Mutating a nanobody against a DUF6966 domain protein

The target was a DUF6966 domain-containing protein from Alteromonadales, possibly just one domain of it: MFDDMLSEMIELLKKSGNEHWTNWFQIAYDFNQSGKASESYRKVLGAYGGMGSFNDVFWNLPETEFARLEYLKGEIWNYAKANV

The starting nanobody was: QVQLVESGGGLVQAGGSLRLSCAASGNTSNVFLVGWYRQTPGSQRELVATIRVKGGFGAGNTNYVDSVKGRFTISGDNAKNTVYLQMSSLKPEDTAVYYCNLFNLNPRDGTIDSYWGQGTQVTVSS

Predicted structure:
């Protein structure tokens, strides 16, 4: 569930050409896959907030993929917040 | 199963203001993102602004294309199922057909459905 959402979002981030956030969420994914769930949730949540954060990015993606990324962005935050 | 109706377009002098409205009807319970796009003849639609209407930390979060930042404001009224685009300091290059769009999560299969309004013309004269 969480790891599937992270994986899908990482692929969309790669397609958008955003290396910074791709690498950020790859680290969160790797924590999750290593059984370090709390570290994964904290890494995810660290992306949201402040000027220039993940929440402030205008994605270079076609409409459907833009919408999918925005959906996953919300759901990943919700999951990490509820389980941290 | 969602219908969108835009209103508020028209002719305005440069430097003027308009407020566009997008009223949604039908089943909106799974809508998570609403946006305004604009299109000039011979070009593809350009995303102008978005507002997140569902989700966690980013709920109510807005984003804008650089050319309208500081001039346009997107907002929502959940009680009326309506999203607004307040346009200020309008320029001739803002002349376009403005479309309201929303994205809905399809609960049957988890795919994303998109819905579009008919468009409303905004014309900014010098």
């Amino acid at each position: 569930m969480f790891d599937d959402m992270l994986s899908e979002m990482i692929e969309l981030l790669k397609k958008s050409g955003n290396e910074h956030w791709t690498n950020w969420f790859q680290i969160a994914y790797d924590f999750n896959q290593s059984g370090k769930a709390s570290e994964s949730y904290r890494k995810v949540l660290g992306a949201y907030g402040g000027m220039g954060s993940f929440n402030d990015v205008f994605w270079n993606l076609p409409e459907t993929e833009f919408a999918r990324l925005e959906y996953l962005k919300g759901e990943i935050w919700n999951y990490a917040k509820a389980n941290v | 199963q969602v219908q969108l109706v835009e209103s508020g377009g028209g002719l305005v002098q440069a430097g003027g203001s308009l407020r566009l409205s997008c009223a949604a009807s039908g089943n909106t319970s799974n809508v998570f993102l609403v946006g305004w796009y604009r299109q000039t003849p011979g070009s593809q639609r350009e995303l102008v602004a978005t507002i997140r209407v569902k989700g966690g930390f980013g709920a109510g979060n807005t984003n804008y294309v650089d050319s309208v930042k500081g001039r346009f404001t997107i907002s929502g009224d959940n009680a009326k199922n309506t999203v607004y685009l307040q346009m200020s300091s309008l320029k001739p290059e803002d002349t376009a057909v403005y479309y309201c769009n929303l994205f809905n999560l399809n609960p049957r299969d988890g795919t994303i459905d998109s819905y579009w309004g008919q468009g409303t013309q905004v014309t900014v004269s010098s």

The site was mostly helical, centred on target E63, T64, F66, A67, R68, E70 and Y71, with N55, K73, G74, W77, N78 and the loop residues Y48 and F58 nearby. Numbering runs sequentially along each chain, not by an antibody scheme. All structures and binding effects here were predicted, and none was measured. Each mutant of the nanobody was built on the running best and compared with it.

F32H/I112L was predicted to be harmful. F32 in CDR1 had packed on target A67 and Y71, and I112 in CDR3 on target A67 and R68. The mutant had no reliable pose, though a smaller, more polar ring at 32 may have covered this patch poorly.

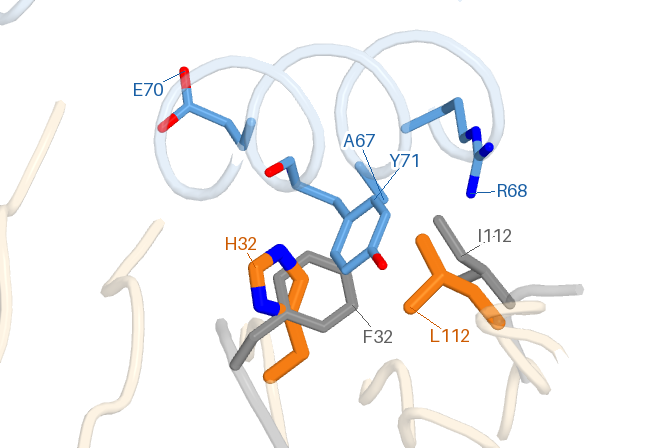
F32H/I112L by target A67, R68, E70 and Y71, with old side chains gray, new ones orange and target residues blue. Throughout, dashed lines are the polar contacts of just the one model drawn; the text goes by what most predictions agree on, which may be fewer bonds.

A59Q/F103W came out ahead in the prediction and became the running best. In CDR3, F103 had touched only target A67, whereas W103 also reached E63 and T64. Position 59 in CDR2 made no consistent contact before or after, so the broader ring was the likelier cause, although it was not tested alone.

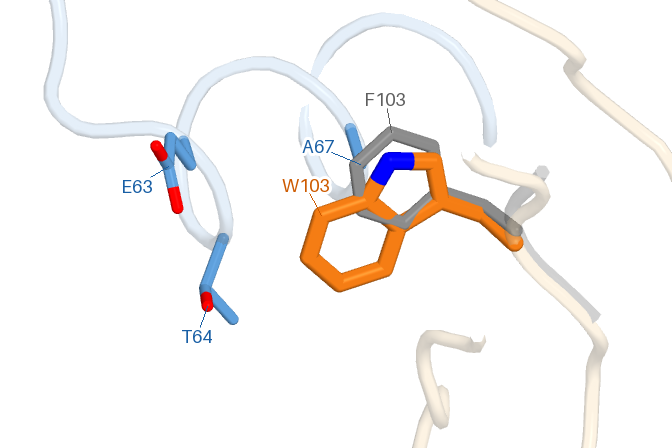
F103W by target E63, T64 and A67.

F32Q/F57N/W103L was predicted to be strongly deleterious. It removed aromatic rings from all three CDRs, including F57, which had lain against target Y48, N55 and W77. The complex could not be modelled with confidence, plausibly because so much nonpolar surface was gone.

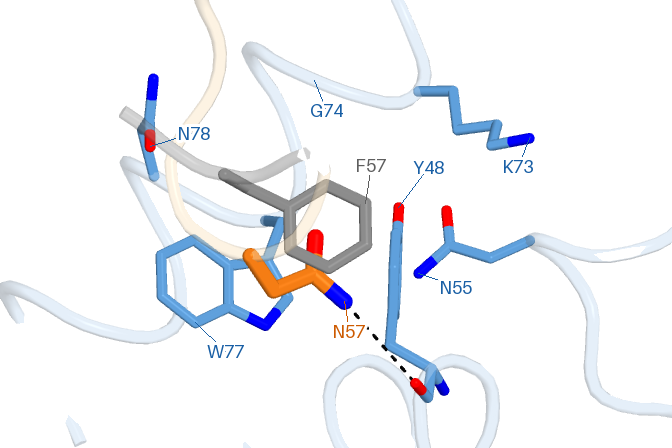
F57N by target Y48, N55, W77 and N78.

R52Q/W103I came out behind in the prediction. In CDR2, R52 had formed a salt bridge with target E70 and a hydrogen bond to its backbone; uncharged Q52 offered only hydrogen bonding. I103 kept target A67 but lost E63 and T64. Framework R45 also lost its salt bridge with target E63, and new contacts there from binder N101 and S114 apparently did not compensate.

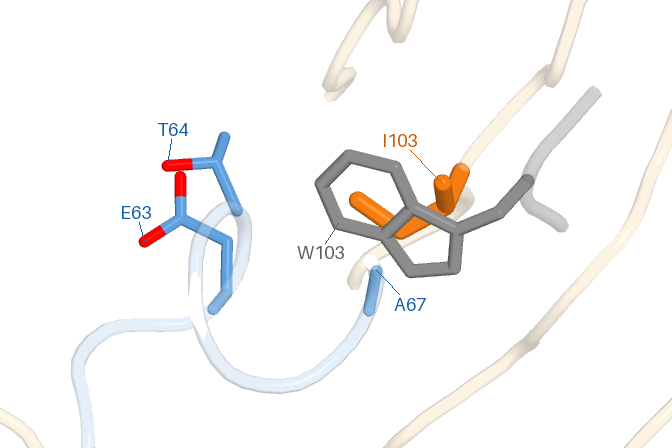
W103I by target E63, T64 and A67.

F32L/G110S was predicted to be very harmful. L32 still touched target Y71 but no longer A67. In CDR3, the backbone hydrogen bond from G110 to target R68 gave way to one from S110 to target Y71, and binder R45 again lost its salt bridge. Either mutation could have loosened the fit along the helix.

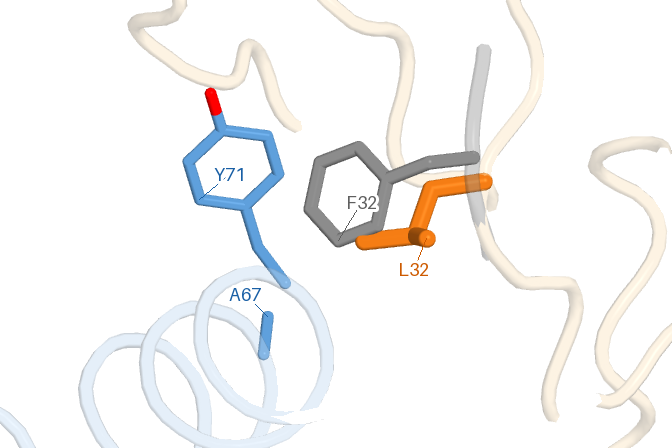
F32L by target A67 and Y71.

L33V/L105T fell far behind in the prediction. L33 in CDR1 had rested on target A67 and E70, and L105 in CDR3 on target Y71. No dependable pose emerged, but both replacements were shorter and may have left gaps.

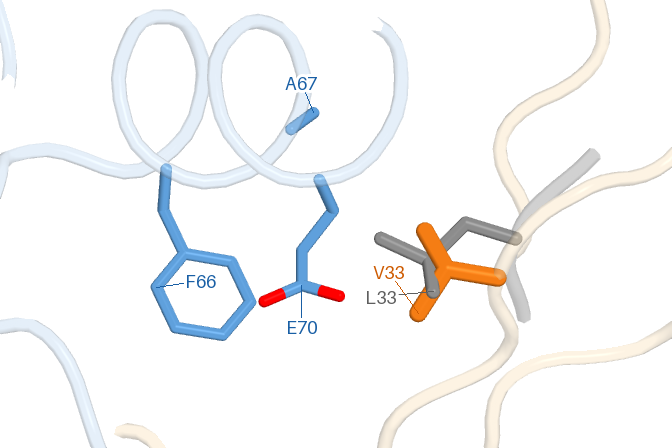
L33V by target F66, A67 and E70.

L33F/T50R was predicted to be highly deleterious. It enlarged L33 and put a long, charged side chain in CDR2 where T50 had packed on target F66. Crowding was one possible explanation, though the pose was too uncertain to show it.

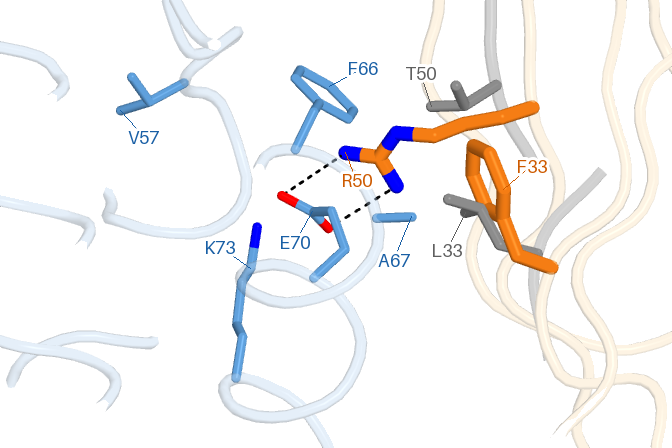
L33F/T50R by target F66, A67, E70 and K73.

L33H/T50F/R52Y came out well behind in the prediction. Rings replaced the side chains that had met target F66, A67 and E70, and the positive charge facing E70 disappeared. Without a credible pose, added bulk and lost charge could not be told apart as causes.

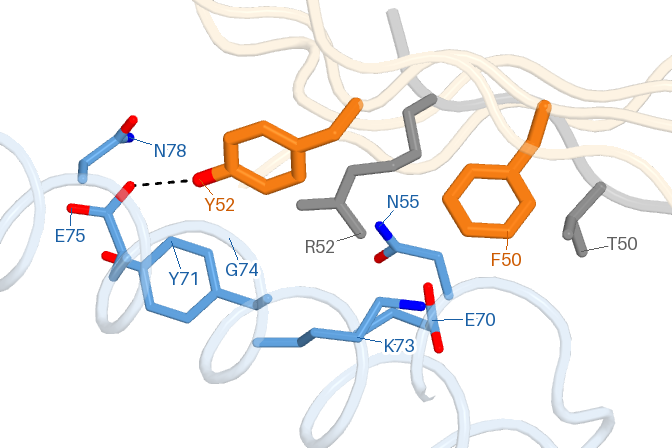
R52Y/T50F by target N55, E70, Y71 and K73.

G58P/L105I was predicted to be beneficial, and both mutations joined the running best. G58 had made no steady contact, while P58 packed on target N55. I105 lay on target Y71 as leucine had. Proline may have stiffened CDR2, or isoleucine's branching may have suited the tyrosine ring better; this mutant did not separate the two.

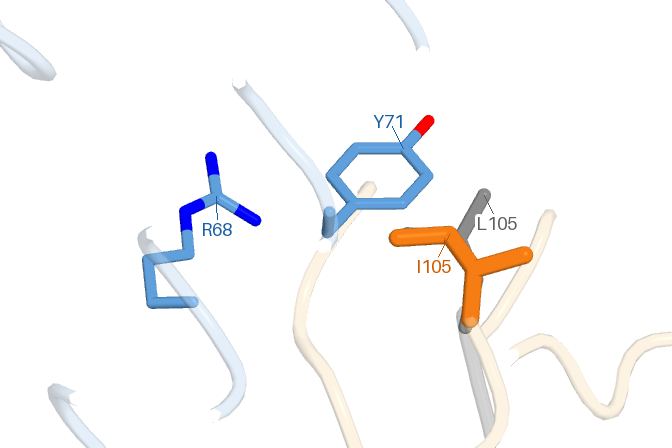
L105I by target R68 and Y71.

L33F/I105Y was predicted to be harmful. F33 added target F66 to its contacts with A67 and E70, Y105 stayed on target Y71, and binder F57 gained target N55, K73 and G74. Binder I112 lost target T64, but the contacts hardly explained the decline. Touching more residues did not guarantee a better prediction.

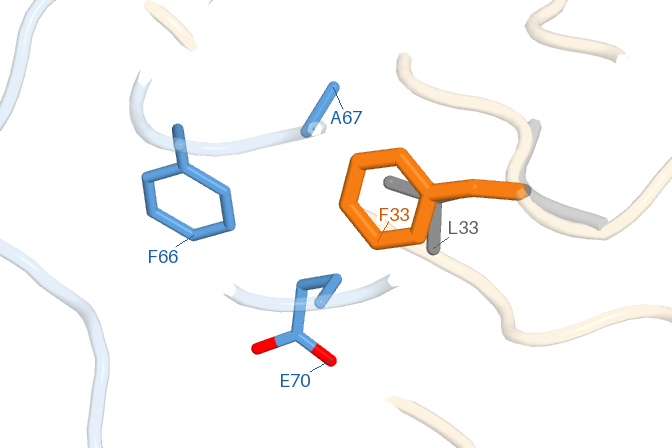
L33F by target F66, A67 and E70.

F32R/W103T/G110Q came out far behind in the prediction. The rings flanking target A67 became charged or polar, and the glycine bonded to target R68 acquired a side chain. The model found no convincing pose, perhaps because the nonpolar cover over the helix was lost.

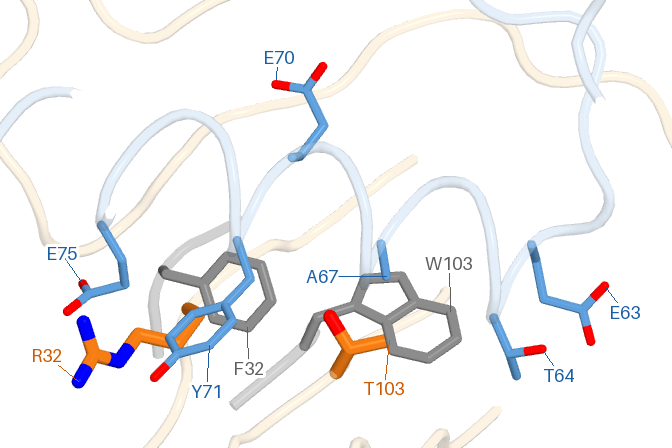
F32R/W103T by target E63, T64, A67 and Y71.

G56N/F57L/P58F was predicted to be neutral and was not carried forward. G56 had only grazed target G74 and N78, whereas N56 packed on target W77. L57 kept target W77 but let go of Y48, which the binder's new F58 picked up alongside N55. CDR2 seemed to have redistributed its packing with no net gain.

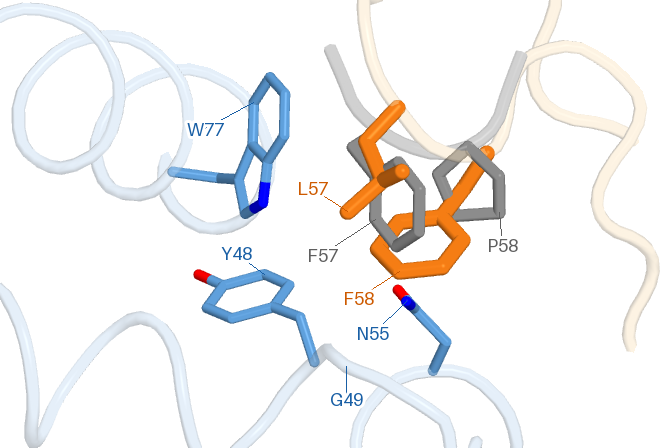
F57L/P58F by target Y48, N55 and W77.

R52Y/I112F was predicted to be severely harmful. Y52 packed on target E70, Y71 and G74 and hydrogen-bonded to E75, but gave up the salt bridge with E70. F112 exchanged target T64 for Y71, and binder G110 lost its bond to target R68. The original polar contacts were apparently worth more than their replacements, even with a new salt bridge from binder K54 to target E75.

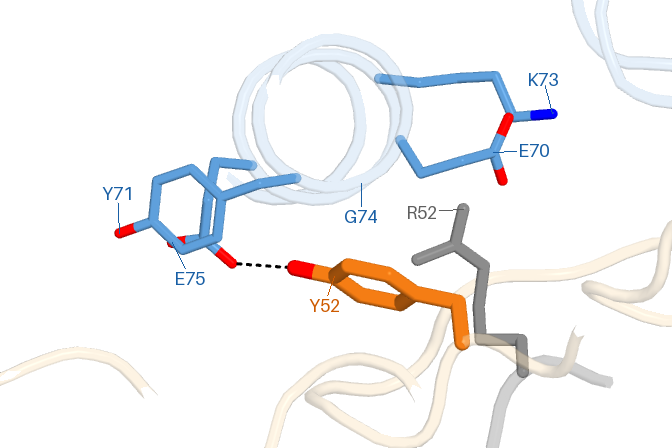
R52Y by target E70, Y71, G74 and E75.

F32R/G56A/I105V was predicted to be strongly deleterious. F32 and I105 had both packed on target Y71, and G56 had lain near target G74 and N78. Adding charge and trimming nonpolar surface beside the tyrosine may have hurt, but there was no trustworthy pose to check.

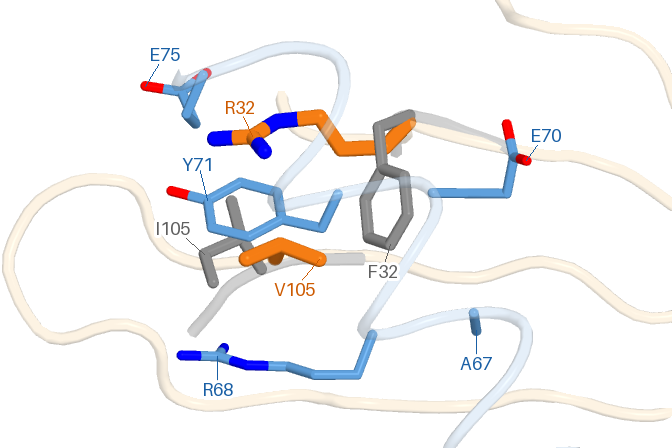
F32R/I105V, laid onto the earlier design's pose, by target A67, R68 and Y71.

P58K/G110Y was predicted to be harmless but no improvement, so the running best stood. K58 lost proline's contact with target N55, while Y110 kept the backbone hydrogen bond to target R68. Because that bond uses the main chain, it did not appear to require glycine.

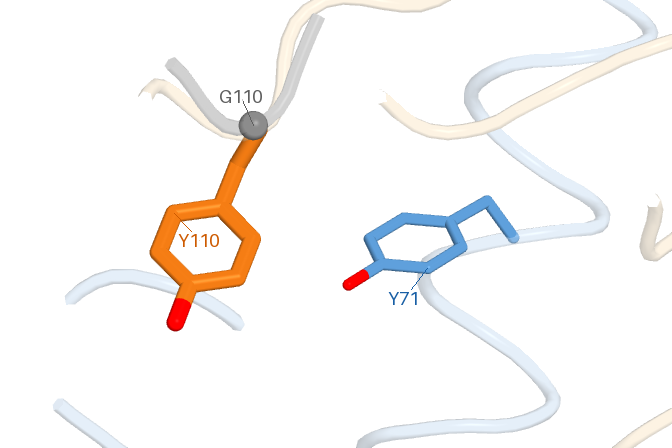
G110Y by target Y71.

V53S/W103L/I105L came out behind in the prediction. Position 53 in CDR2 had no lasting contact either way, and L105 remained on target Y71. L103 reached only target A67, which binder F32 and L33 no longer touched, and framework Y37 lost target E63. Despite gains elsewhere, the smaller residue at 103 may have unsettled the surrounding packing.

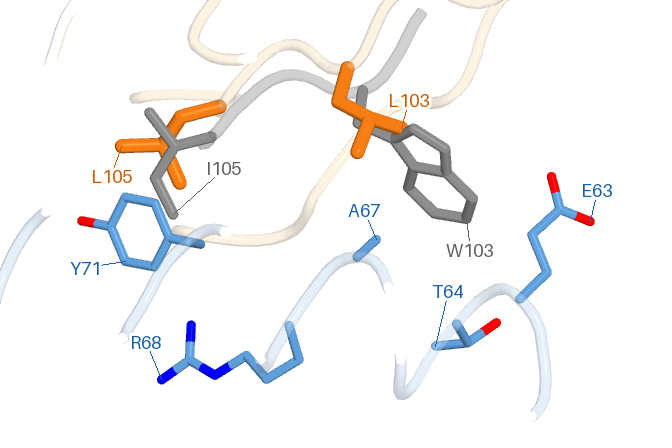
W103L/I105L by target E63, T64, A67 and Y71.

W103F/I105L, which restored two starting residues, was predicted to be deleterious. F103 held target E63 and A67 but not T64, and L105 still met target Y71. Binder L33 lost target A67, I112 lost target T64, and R45 lost its salt bridge. This suggested that W103, I105 or both had contributed to the earlier gains.

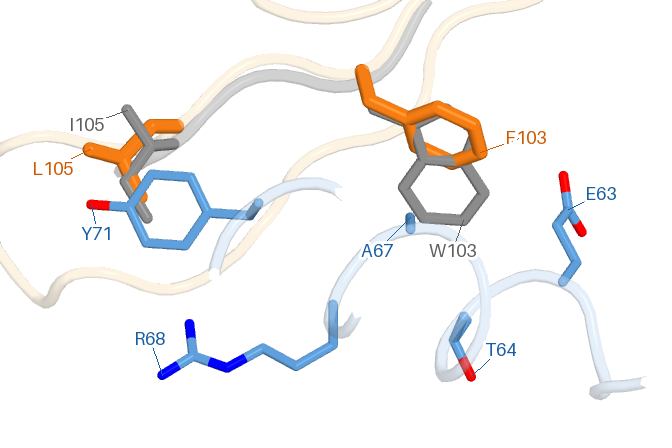
W103F/I105L by target E63, T64, A67 and Y71.

F32Y/G56T/F57M was predicted to be helpful and became the running best. Y32 kept a ring on target Y71 and hydrogen-bonded to the backbone of A67, where phenylalanine had only packed. T56 added a hydrogen bond to target N78, and flexible M57 preserved the packing on target Y48 and W77. The new hydroxyl groups plausibly outweighed binder T50's loss of target F66, although no mutation was isolated.

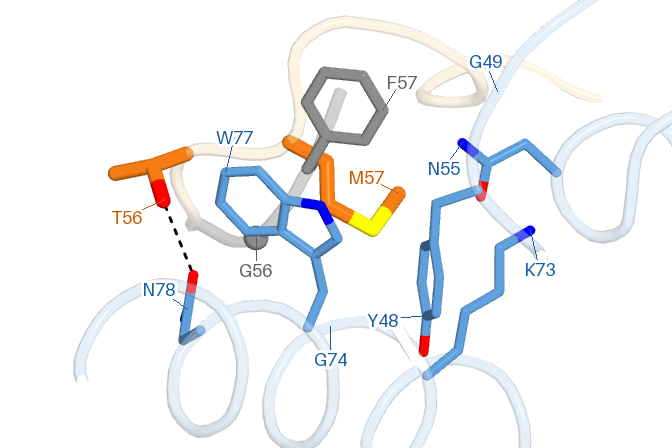
F57M/G56T by target Y48, W77 and N78.

L33I/M57F/I105L came out a long way behind in the prediction, with no reliable pose. L33 had packed on target A67 and E70, M57 on Y48 and W77, and I105 on Y71. F57 and L105 had both been accommodated in earlier designs, which cast suspicion on isoleucine's branching at 33 without proving it responsible.

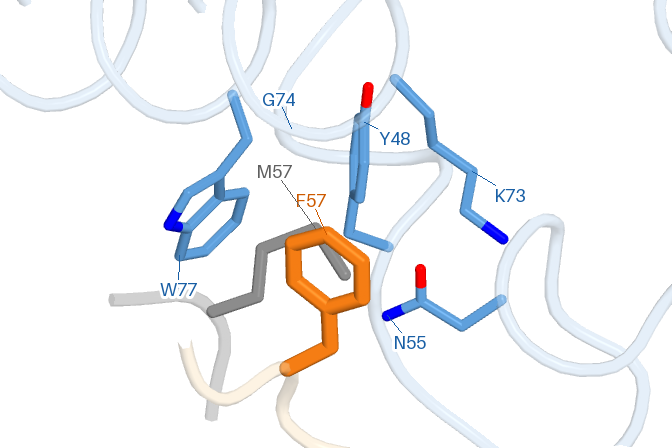
M57F by target Y48, N55 and W77.

The best design overall carried F32Y/G56T/F57M/G58P/A59Q/F103W/L105I. It was predicted to be far better than the start, with moderate confidence in the modelled interface. Its sequence was: QVQLVESGGGLVQAGGSLRLSCAASGNTSNVYLVGWYRQTPGSQRELVATIRVKGTMPQGNTNYVDSVKGRFTISGDNAKNTVYLQMSSLKPEDTAVYYCNLWNINPRDGTIDSYWGQGTQVTVSS

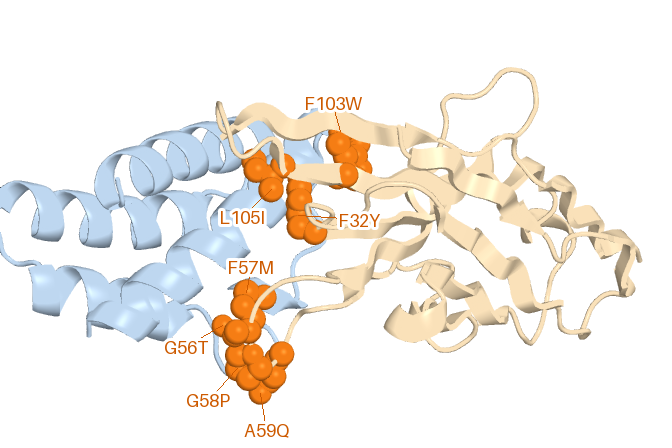
The whole final complex, with the target pale blue, the binder pale orange and side chains that differ from the start as orange spheres.

Since mutations always came in groups, preferences at single positions remained inferences. Over the helix, the predictions favored tryptophan at binder 103, spanning target E63, T64 and A67, and tyrosine or phenylalanine at 32, against target Y71. They favored medium aliphatic side chains around these rings: leucine at 33 and isoleucine at 105 and 112. The preferred polar contacts were binder R52 with target E70, framework R45 with target E63, and the backbone of binder 110 with target R68.

CDR2 positions 56 to 58 appeared more tolerant. There the predictions favored a hydrogen-bonding threonine at 56 for target N78, a nonpolar residue such as methionine at 57 for target Y48 and W77, and proline at 58. They disfavored mutants that shrank 103, put smaller or charged residues at 32, replaced L33, enlarged T50 or removed the charge at 52.